# Design review of a minibinder against a Mytilus NTF2-related export protein

The target was an NTF2-related export protein from Mytilus.

Target sequence: MTSSLSNTELSTKVDQAAEAGEQFSKLYYETTDKKRHLLQKLYLDSATVVWNGNAVKGLEEIIKFYDTIPTSEHNLDSLDCQPLTDQISGGQMTICVKTLGTVKYDKAKPKIFHQNFILTSVNNVWKIVSDSFRFQE

Starting binder sequence: MIIVDVLDADGFVQIGEADDPEEVARLVRRFQEREGDDFILLLRLEGDPRPAEPAPAPPPGRLEETIAAIVEALARRARRRRRR

Structure prediction before any mutation:
């Protein structure tokens, strides 16, 4: 093996990140829309959220915040996923996931949103380190 | 072999393994009878890297159809993983 990743190894890492990001995004929005009380299981205890400009830090505050958000229906239009190349202490991988789609709250008209996650793998489970959500009117 | 996990109030938990979608459905129904339906189903093929493919909660009576569709998608993805 060379001292740097070969083109094949880099392509494999990118593909793995894309698959993980897609599967995580499907899980996230299914959880948010249908089983929101389980959403806390997707966040690290120390996670941070910026929701449409409102900063929330720590799992307990994140749970309280999401309890104030109406029942949602997300429809994902596109996503981009990339591995972060920097070594994470302890061998953990980190990926960035950006989603774009629409969300409908109760009977309101759909709104366009984009959301950005920083995810890390803990015991073979992807968890949210950072979550940034914003409406795009 | 299909590996069957759930995300529920206890977190991510493996509930069994199955050879086909009908067996998956039986595992899930047994789990539902004991624990209720407050979970998200997660499926993957044995040997596939994680994470698992999540399944939306199926409507009553559509569990087998939902599982079969997900298993077919997993099999299709595994076939496409060959090198270019």
């Amino acid at each position: 093996m060379t001292s740097s990743l070969s083109n094949t190894e880099l392509s494999t890492k990118v593909d793995q990140a894309a698959e993980a990001g897609e599967q995580f995004s499907k899980l996230y929005y299914e959880t948010t829309d249908k089983k929101r009380h389980l959403l806390q299981k997707l966040y690290l205890d120390s996670a941070t959220v910026v929701w449409n400009g409102n900063a929330v830090k720590g799992l307990e505050e994140i749970i309280k915040f999401y309890d104030t958000i109406p029942t949602s229906e997300h429809n994902l239009d596109s996503l981009d996923c990339q591995p972060l190349t920097d070594q994470i202490s302890g061998g953990q991988m980190t990926i960035c996931v950006k989603t774009l789609g629409t969300v409908k709250y109760d009977k309101a008209k759909p709104k366009i949103f984009h959301q950005n996650f920083i995810l890390t793998s803990v015991n073979n489970v992807w968890k949210i380190v950072s979550d940034s959500f914003r409406f795009q009117e | 072999m299909i590996i069957v996990d759930v995300l529920d109030a206890d977190g991510f938990v493996q509930i069994g393994e199955a050879d086909d979608p009908e067996e998956v459905a039986r595992l899930v129904r047994r789990f539902q009878e004991r624990e209720g339906d407050d979970f998200i189903l997660l499926l993957r093929l044995e040997g596939d890297p994680r994470p698992a493919e999540p399944a939306p909660a199926p409507p009553p009576g559509r569990l087998e159809e939902t599982i079969a569709a997900i298993v077919e998608a997993l099999a299709r993805r595994a076939r496409r993983r060959r090198r270019r």

All structures here were modelled, and every effect on binding is a prediction drawn from them, not a measurement.

1. The first mutant combined A9E, F31Y and P56L, and the modelled interaction got stronger. Binder P56, in strand 4, had only grazed target E30, whereas leucine lay against target L27, E30 and K35. E9 kept the backbone hydrogen bond to target K41, and position 31 stayed off the interface. The pose shifted: binder L42 gained target V125, binder R44 and P51 gained N124, and binder F12 left target L27 and L42. The leucine's added nonpolar contact was a plausible cause, though no replacement was tested alone. This mutant became the baseline.

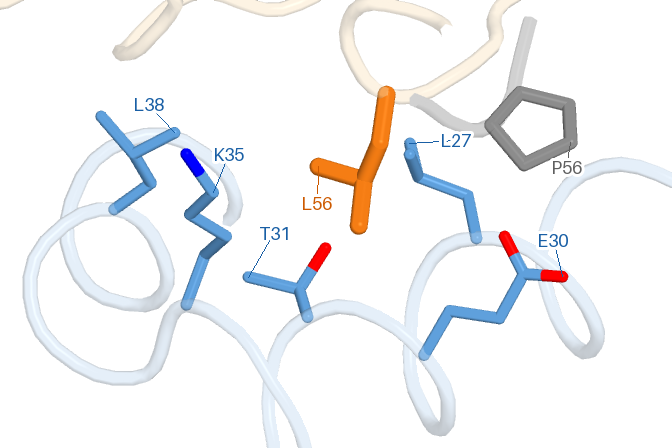
P56L near target L27, E30, T31, K35 and L38, with the old binder laid onto the new pose, the old side chain gray, the new one orange and target residues blue. Dashes in these pictures mark polar contacts in a single prediction; only those that persist from model to model count as bonds in the text.

2. G11W, in strand 2, weakened the modelled interaction and was dropped. The glycine had sat at the edge of target K41. Tryptophan found no lasting partner, and neighbouring binder F12 lost its contact with target V125, suggesting that the bulky ring disturbed the strand without adding anything.

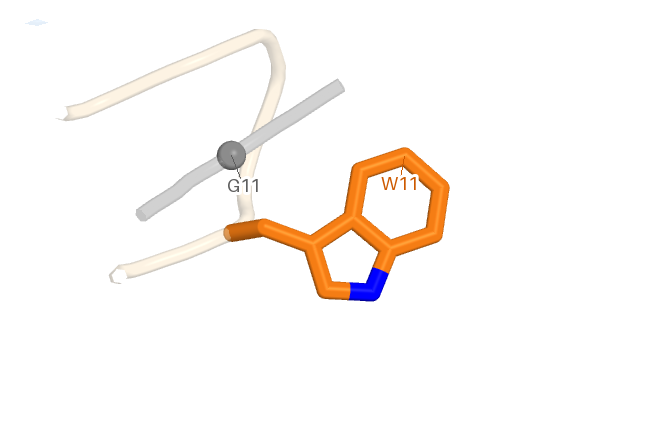
G11W, with no target residue near enough to be drawn.

3. With D38S, F39V and P51G, the modelled interaction became much weaker, and the binder could not be placed reliably. In the baseline, binder D38 had formed a salt bridge with target K35 and a hydrogen bond with H37, F39 had brushed target L38, and P51 had rested on target N124 and W126. Serine removed the charge and glycine removed the rigid ring, so either loop could have been responsible.

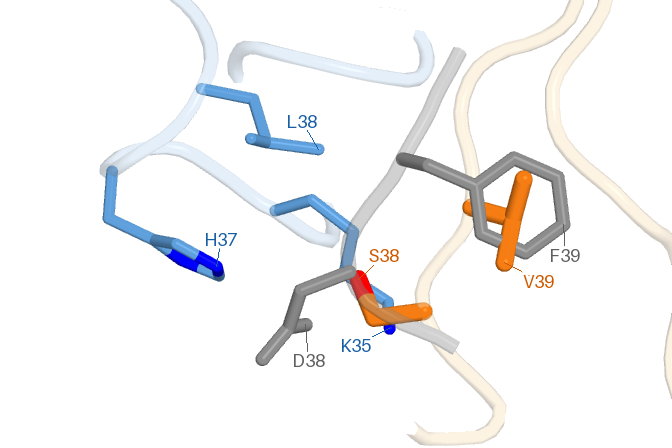
D38S and F39V near target K35, H37 and L38, with the mutant laid onto the baseline pose.

4. D38E, I40V and P51Y together gave a weaker modelled interaction and an uncertain pose. Glutamate kept the charge that binder D38 offered target K35, but on a longer arm. Valine shortened a strand 3 side chain that had reached target L27 and L42, and tyrosine put a large ring where proline had met target W126. Their effects could not be separated.

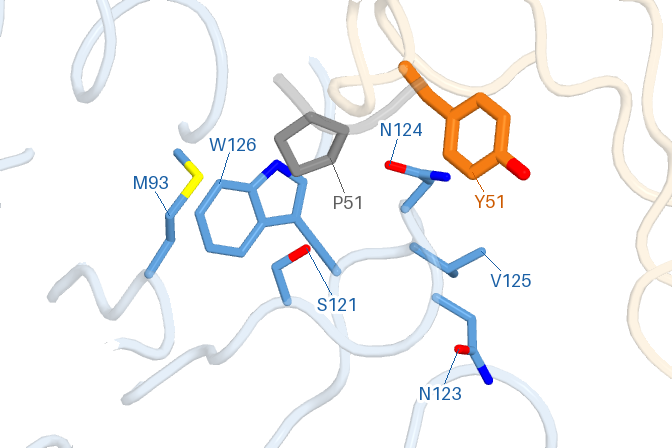
P51Y near target M93, S121, N123, N124, V125 and W126, with the mutant laid onto the baseline pose.

5. The mutant carrying D37Q, D38Q and R44F had a far weaker modelled interaction, with no dependable pose. Binder D37 had hydrogen-bonded through its backbone to target K35, D38 had paired with that lysine's charge, and R44 had lain against target N124. Neutralizing the loop beside a lysine was a reasonable suspect, but so was presenting phenylalanine to a polar asparagine.

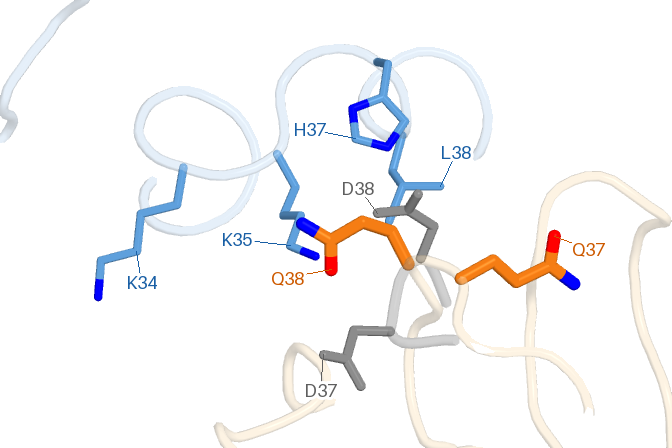
D37Q and D38Q near target K34, K35, H37 and L38, with the mutant laid onto the baseline pose.

6. A52I made the modelled interaction weaker. Binder A52 had shared a backbone-to-backbone hydrogen bond with target N124; isoleucine lost it and only skimmed target Q23. The binder moved, recovering some starting contacts, such as F12 with target L27, while giving up those of R44 and P51 with target N124. Branching so close to the backbone may have hindered the loop's approach to N124.

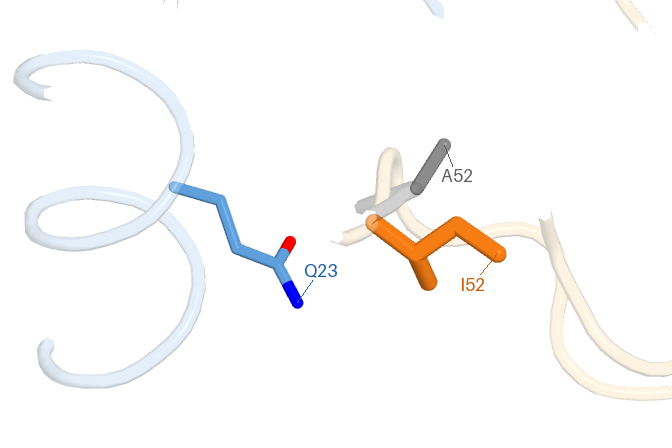
A52I near target Q23, with the old binder laid onto the new pose.

7. After A52R, the modelled interaction was much weaker and no trustworthy pose remained. The alanine's link to target N124 had used only main-chain atoms, so the old contacts did not directly explain the loss. The long, charged side chain may have been hard to accommodate while keeping that backbone aligned.

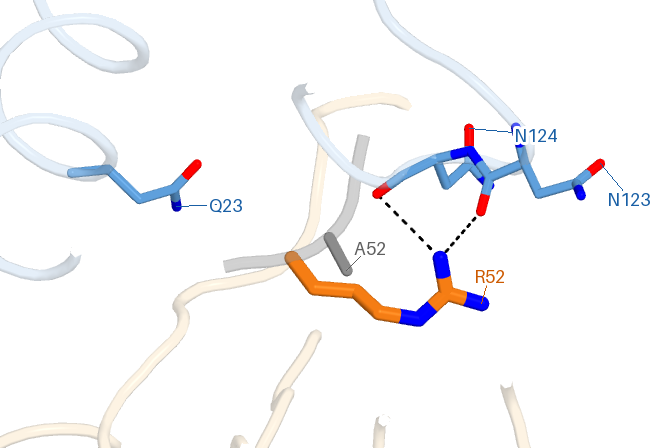
A52R near target Q23, N123 and N124.

8. P51Q alone weakened the modelled interaction sharply, leaving the binder's placement unresolved. Proline had both restrained the binder loop and set a compact nonpolar ring against target N124 and W126. Flexible, polar glutamine could do neither well. Together with the glycine and tyrosine mutants, this suggested a specific need for proline.

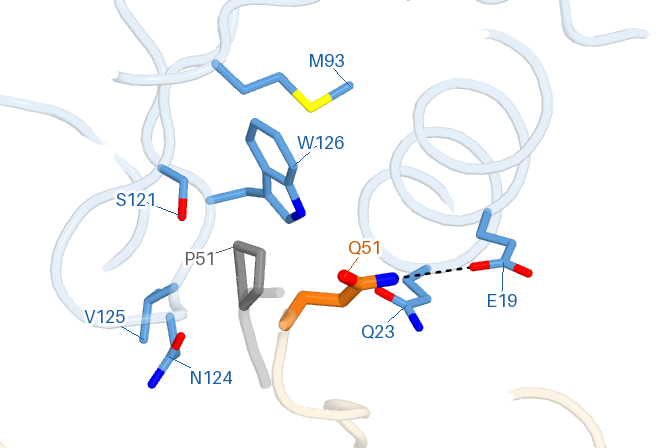
P51Q near target E19, Q23, M93, S121, N124, V125 and W126.

9. Combining R50G, A55I and R77A left the modelled interaction far weaker, without a credible pose. Binder R50 had leaned on target Q16, while A55 and R77 had only light contact with target L27 and E19, respectively. Glycine might have loosened the loop just before P51, or isoleucine might have crowded strand 4, but neither was tested alone.

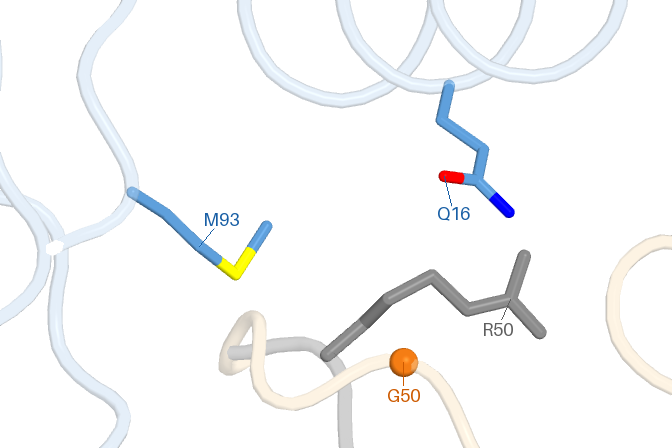
R50G near target Q16 and M93, with the mutant laid onto the baseline pose.

10. A52H left the modelled interaction about unchanged, and the baseline was kept. Histidine preserved the main-chain hydrogen bond with target N124, added a bond to that residue's backbone and lay against it, while binder L42 lost target V125. Size alone therefore did not explain the isoleucine and arginine results; keeping the backbone link seemed to matter more.

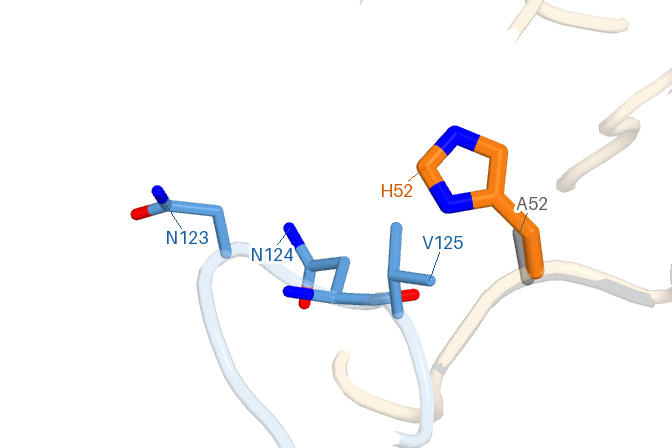
A52H near target N123, N124 and V125.

11. The single replacement D37L produced a much weaker modelled interaction, and the binder no longer had a well-defined pose. Binder D37 had bonded to target K35 through its backbone, which leucine could in principle also do. Aspartate often stabilizes turns, so it may have shaped this loop, and its charge may have suited the nearby lysine.

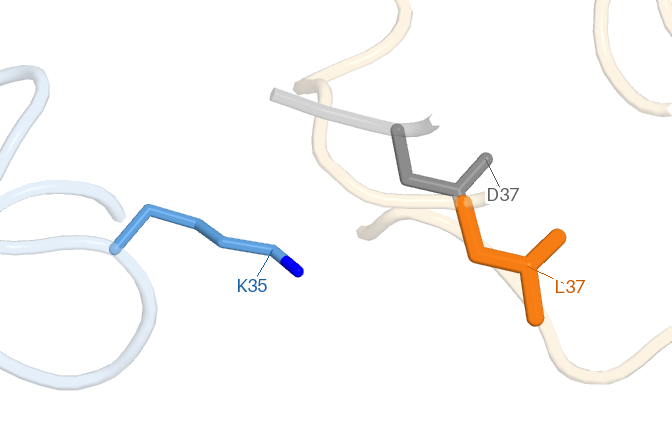
D37L near target K35.

12. I70R, in helix 2, strengthened the modelled interaction and was carried into the baseline. Neither isoleucine nor arginine made persistent contact with the target, and the only interface change was that binder L42 lost target V125. The contacts did not explain the gain.

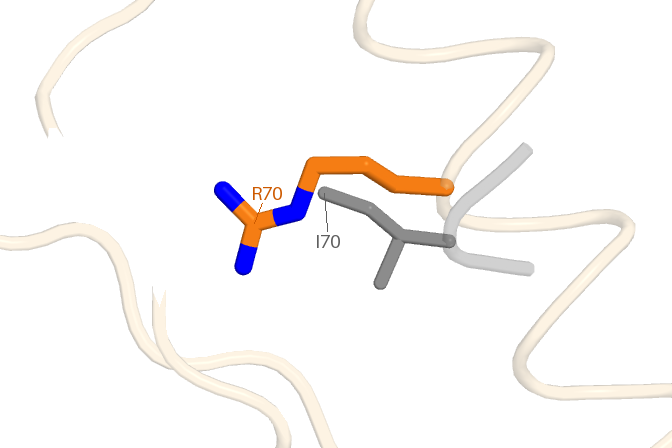
I70R, with no target residue near enough to be drawn.

13. With E53Q, in strand 4, the modelled interaction got much weaker. Glutamine lay against target Q23 just as glutamate had. Elsewhere, binder E9 lost its backbone bond to target K41, R44 lost target N124 and P51 lost target M93, although binder R77 gained a salt bridge with target E19. Those scattered losses may have mattered, but the contact at position 53 did not account for them.

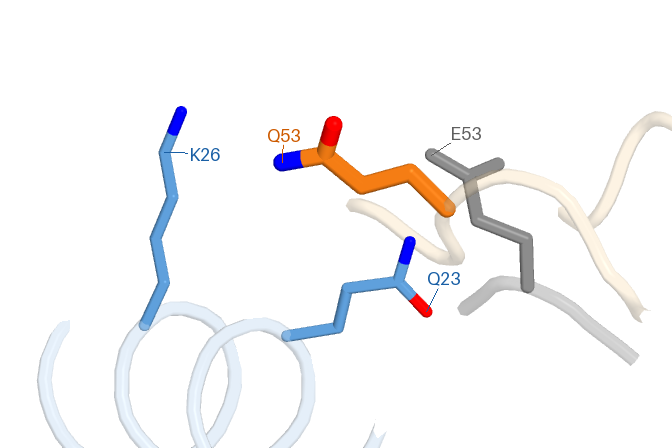
E53Q near target Q23 and K26.

14. F12Q, in strand 2, made the modelled interaction stronger, and this mutant became the baseline. Phenylalanine had rested on target V125, having left target L27 and L42 when the pose first shifted. Glutamine instead hydrogen-bonded to the backbone of target N123, and binder L42 regained V125. An amide apparently suited the edge of this target loop, with the leucine supplying the nonpolar contact.

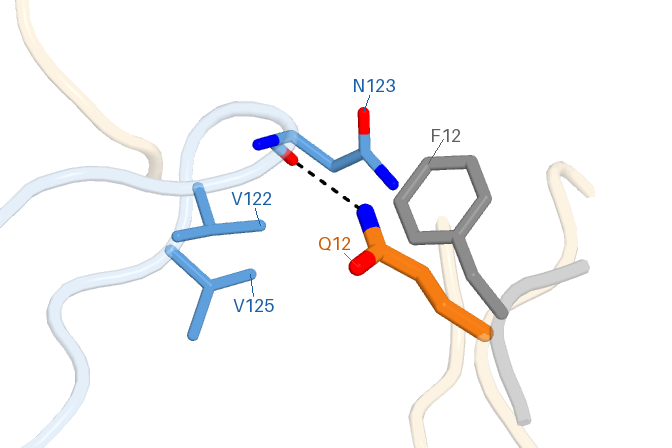
F12Q near target V122, N123 and V125.

15. E9Q, R44K and L56Q together weakened the modelled interaction greatly, and no reliable pose emerged. Binder E9 had contacted target H37 and K41, R44 had met target N124, and L56 had covered target L27, E30 and K35. Making position 56 polar beside L27 was the largest chemical change, but the two milder replacements could not be ruled out.

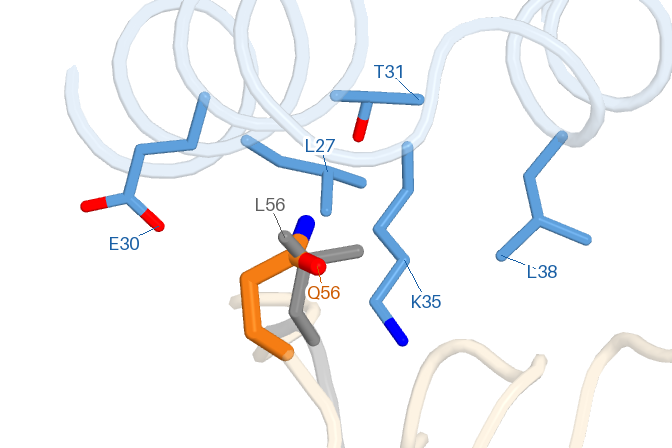
L56Q near target L27, E30, T31, K35 and L38, with the mutant laid onto the baseline pose.

16. The modelled interaction was weaker with L7Q, D10E and R84Y. Binder L7, in strand 1, had lain against target K41, whereas glutamine merely brushed K41, V125 and K127. Position 10 stayed marginal and position 84 stayed off the target. Binder Q12 lost its bond to target N123, though D8 gained a backbone bond to target K41. Leucine may have better suited the lysine's hydrocarbon stem, but its role was not isolated.

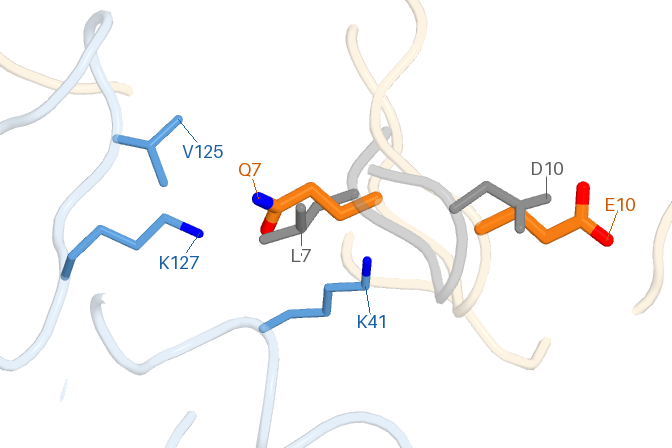
L7Q and D10E near target K41, V125 and K127.

17. For L42V, E53I and R84K, the modelled interaction came out far weaker. Binder V42 still met target V125, I53 reached target A20 as well as Q23, and K84 grazed target T8. However, binder I40 moved from target L27 to L38 and K41, and binder E9 lost target H37 and K41. The added contacts apparently did not offset this rearrangement, which could not be traced to one replacement.

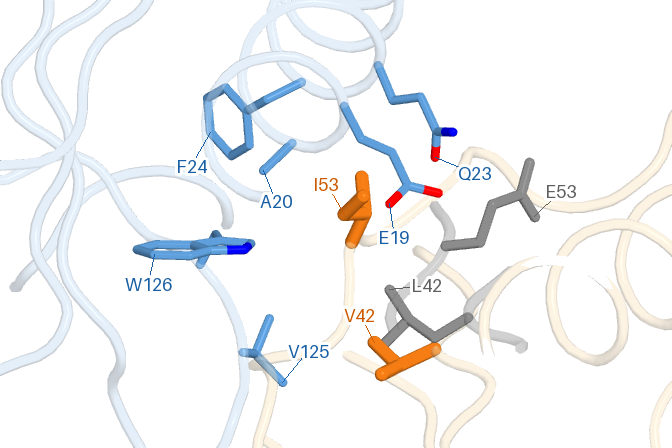
E53I and L42V near target E19, A20, Q23, F24, V125 and W126.

18. E53Q, now made on the baseline containing Q12, left the modelled interaction about the same and was not kept. Contact with target Q23 became lighter, and nothing else changed. Unlike mutant 13, this one tolerated losing the charge, perhaps because Q12 helped hold the pose. The glutamate was thus not a fixed requirement.

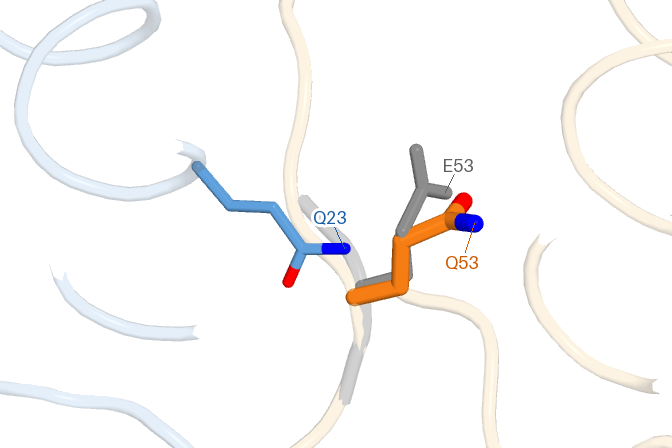
E53Q near target Q23.

19. I67V, R77A and R81A, all in helix 2, made little difference to the modelled interaction, so the baseline stood. Position 67 remained away from the target, position 77 still only skimmed target E19, and position 81 went from resting on target Q16 to hardly reaching it. These arginines appeared dispensable here, which also made R77A a less likely cause of the loss in mutant 9.

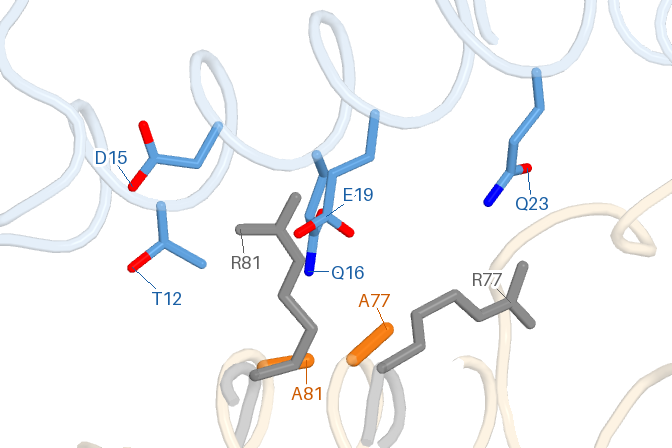
R77A and R81A near target T12, D15, Q16, E19 and Q23.

The best design overall was mutant 14, carrying A9E, F12Q, F31Y, P56L and I70R. Its modelled interaction was much stronger than that of the starting binder, and its interface was predicted with confidence.

Final binder sequence: MIIVDVLDEDGQVQIGEADDPEEVARLVRRYQEREGDDFILLLRLEGDPRPAEPALAPPPGRLEETIAARVEALARRARRRRRR

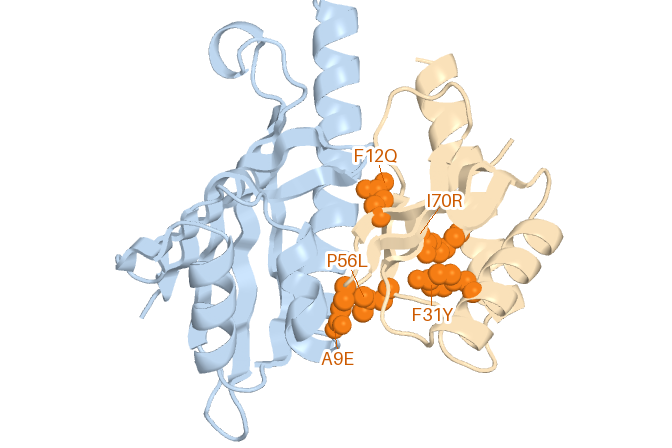
The whole final complex, with the target pale blue, the binder pale orange and the side chains that differ from the start shown as orange spheres.

The predictions favored a binder that held both the target's N123 to W126 segment and its helical face from L27 to K41. At the first site, they favored proline at binder position 51, against target M93, N124, V125 and W126, followed by alanine or histidine to keep the backbone bond with N124. Glutamine at binder position 12 was preferred to phenylalanine and bonded to target N123, while binder L42 and R44 covered target V125 and N124.

At the second site, the favored design set nonpolar binder residues I40, P54 and L56 against target L27, and binder L7 against target K41. It presented aspartates at positions 37 and 38 to target K35, with D38 also bonding to H37. Single-replacement evidence supported D37, whereas L7, D38, I40 and L56 were only changed in combination. Binder R80 paired with target E19 but was never varied, and R77 and R81 appeared to add little.

The predictions argued against replacing binder P51, and against tryptophan at position 11, leucine at 37, and isoleucine or arginine at 52. Glutamate was the safer choice at position 53, where the effect of glutamine depended on the baseline. Overall, they favored preserving the two binder loops that met target K35 and N124 over adding bulk in search of more contact.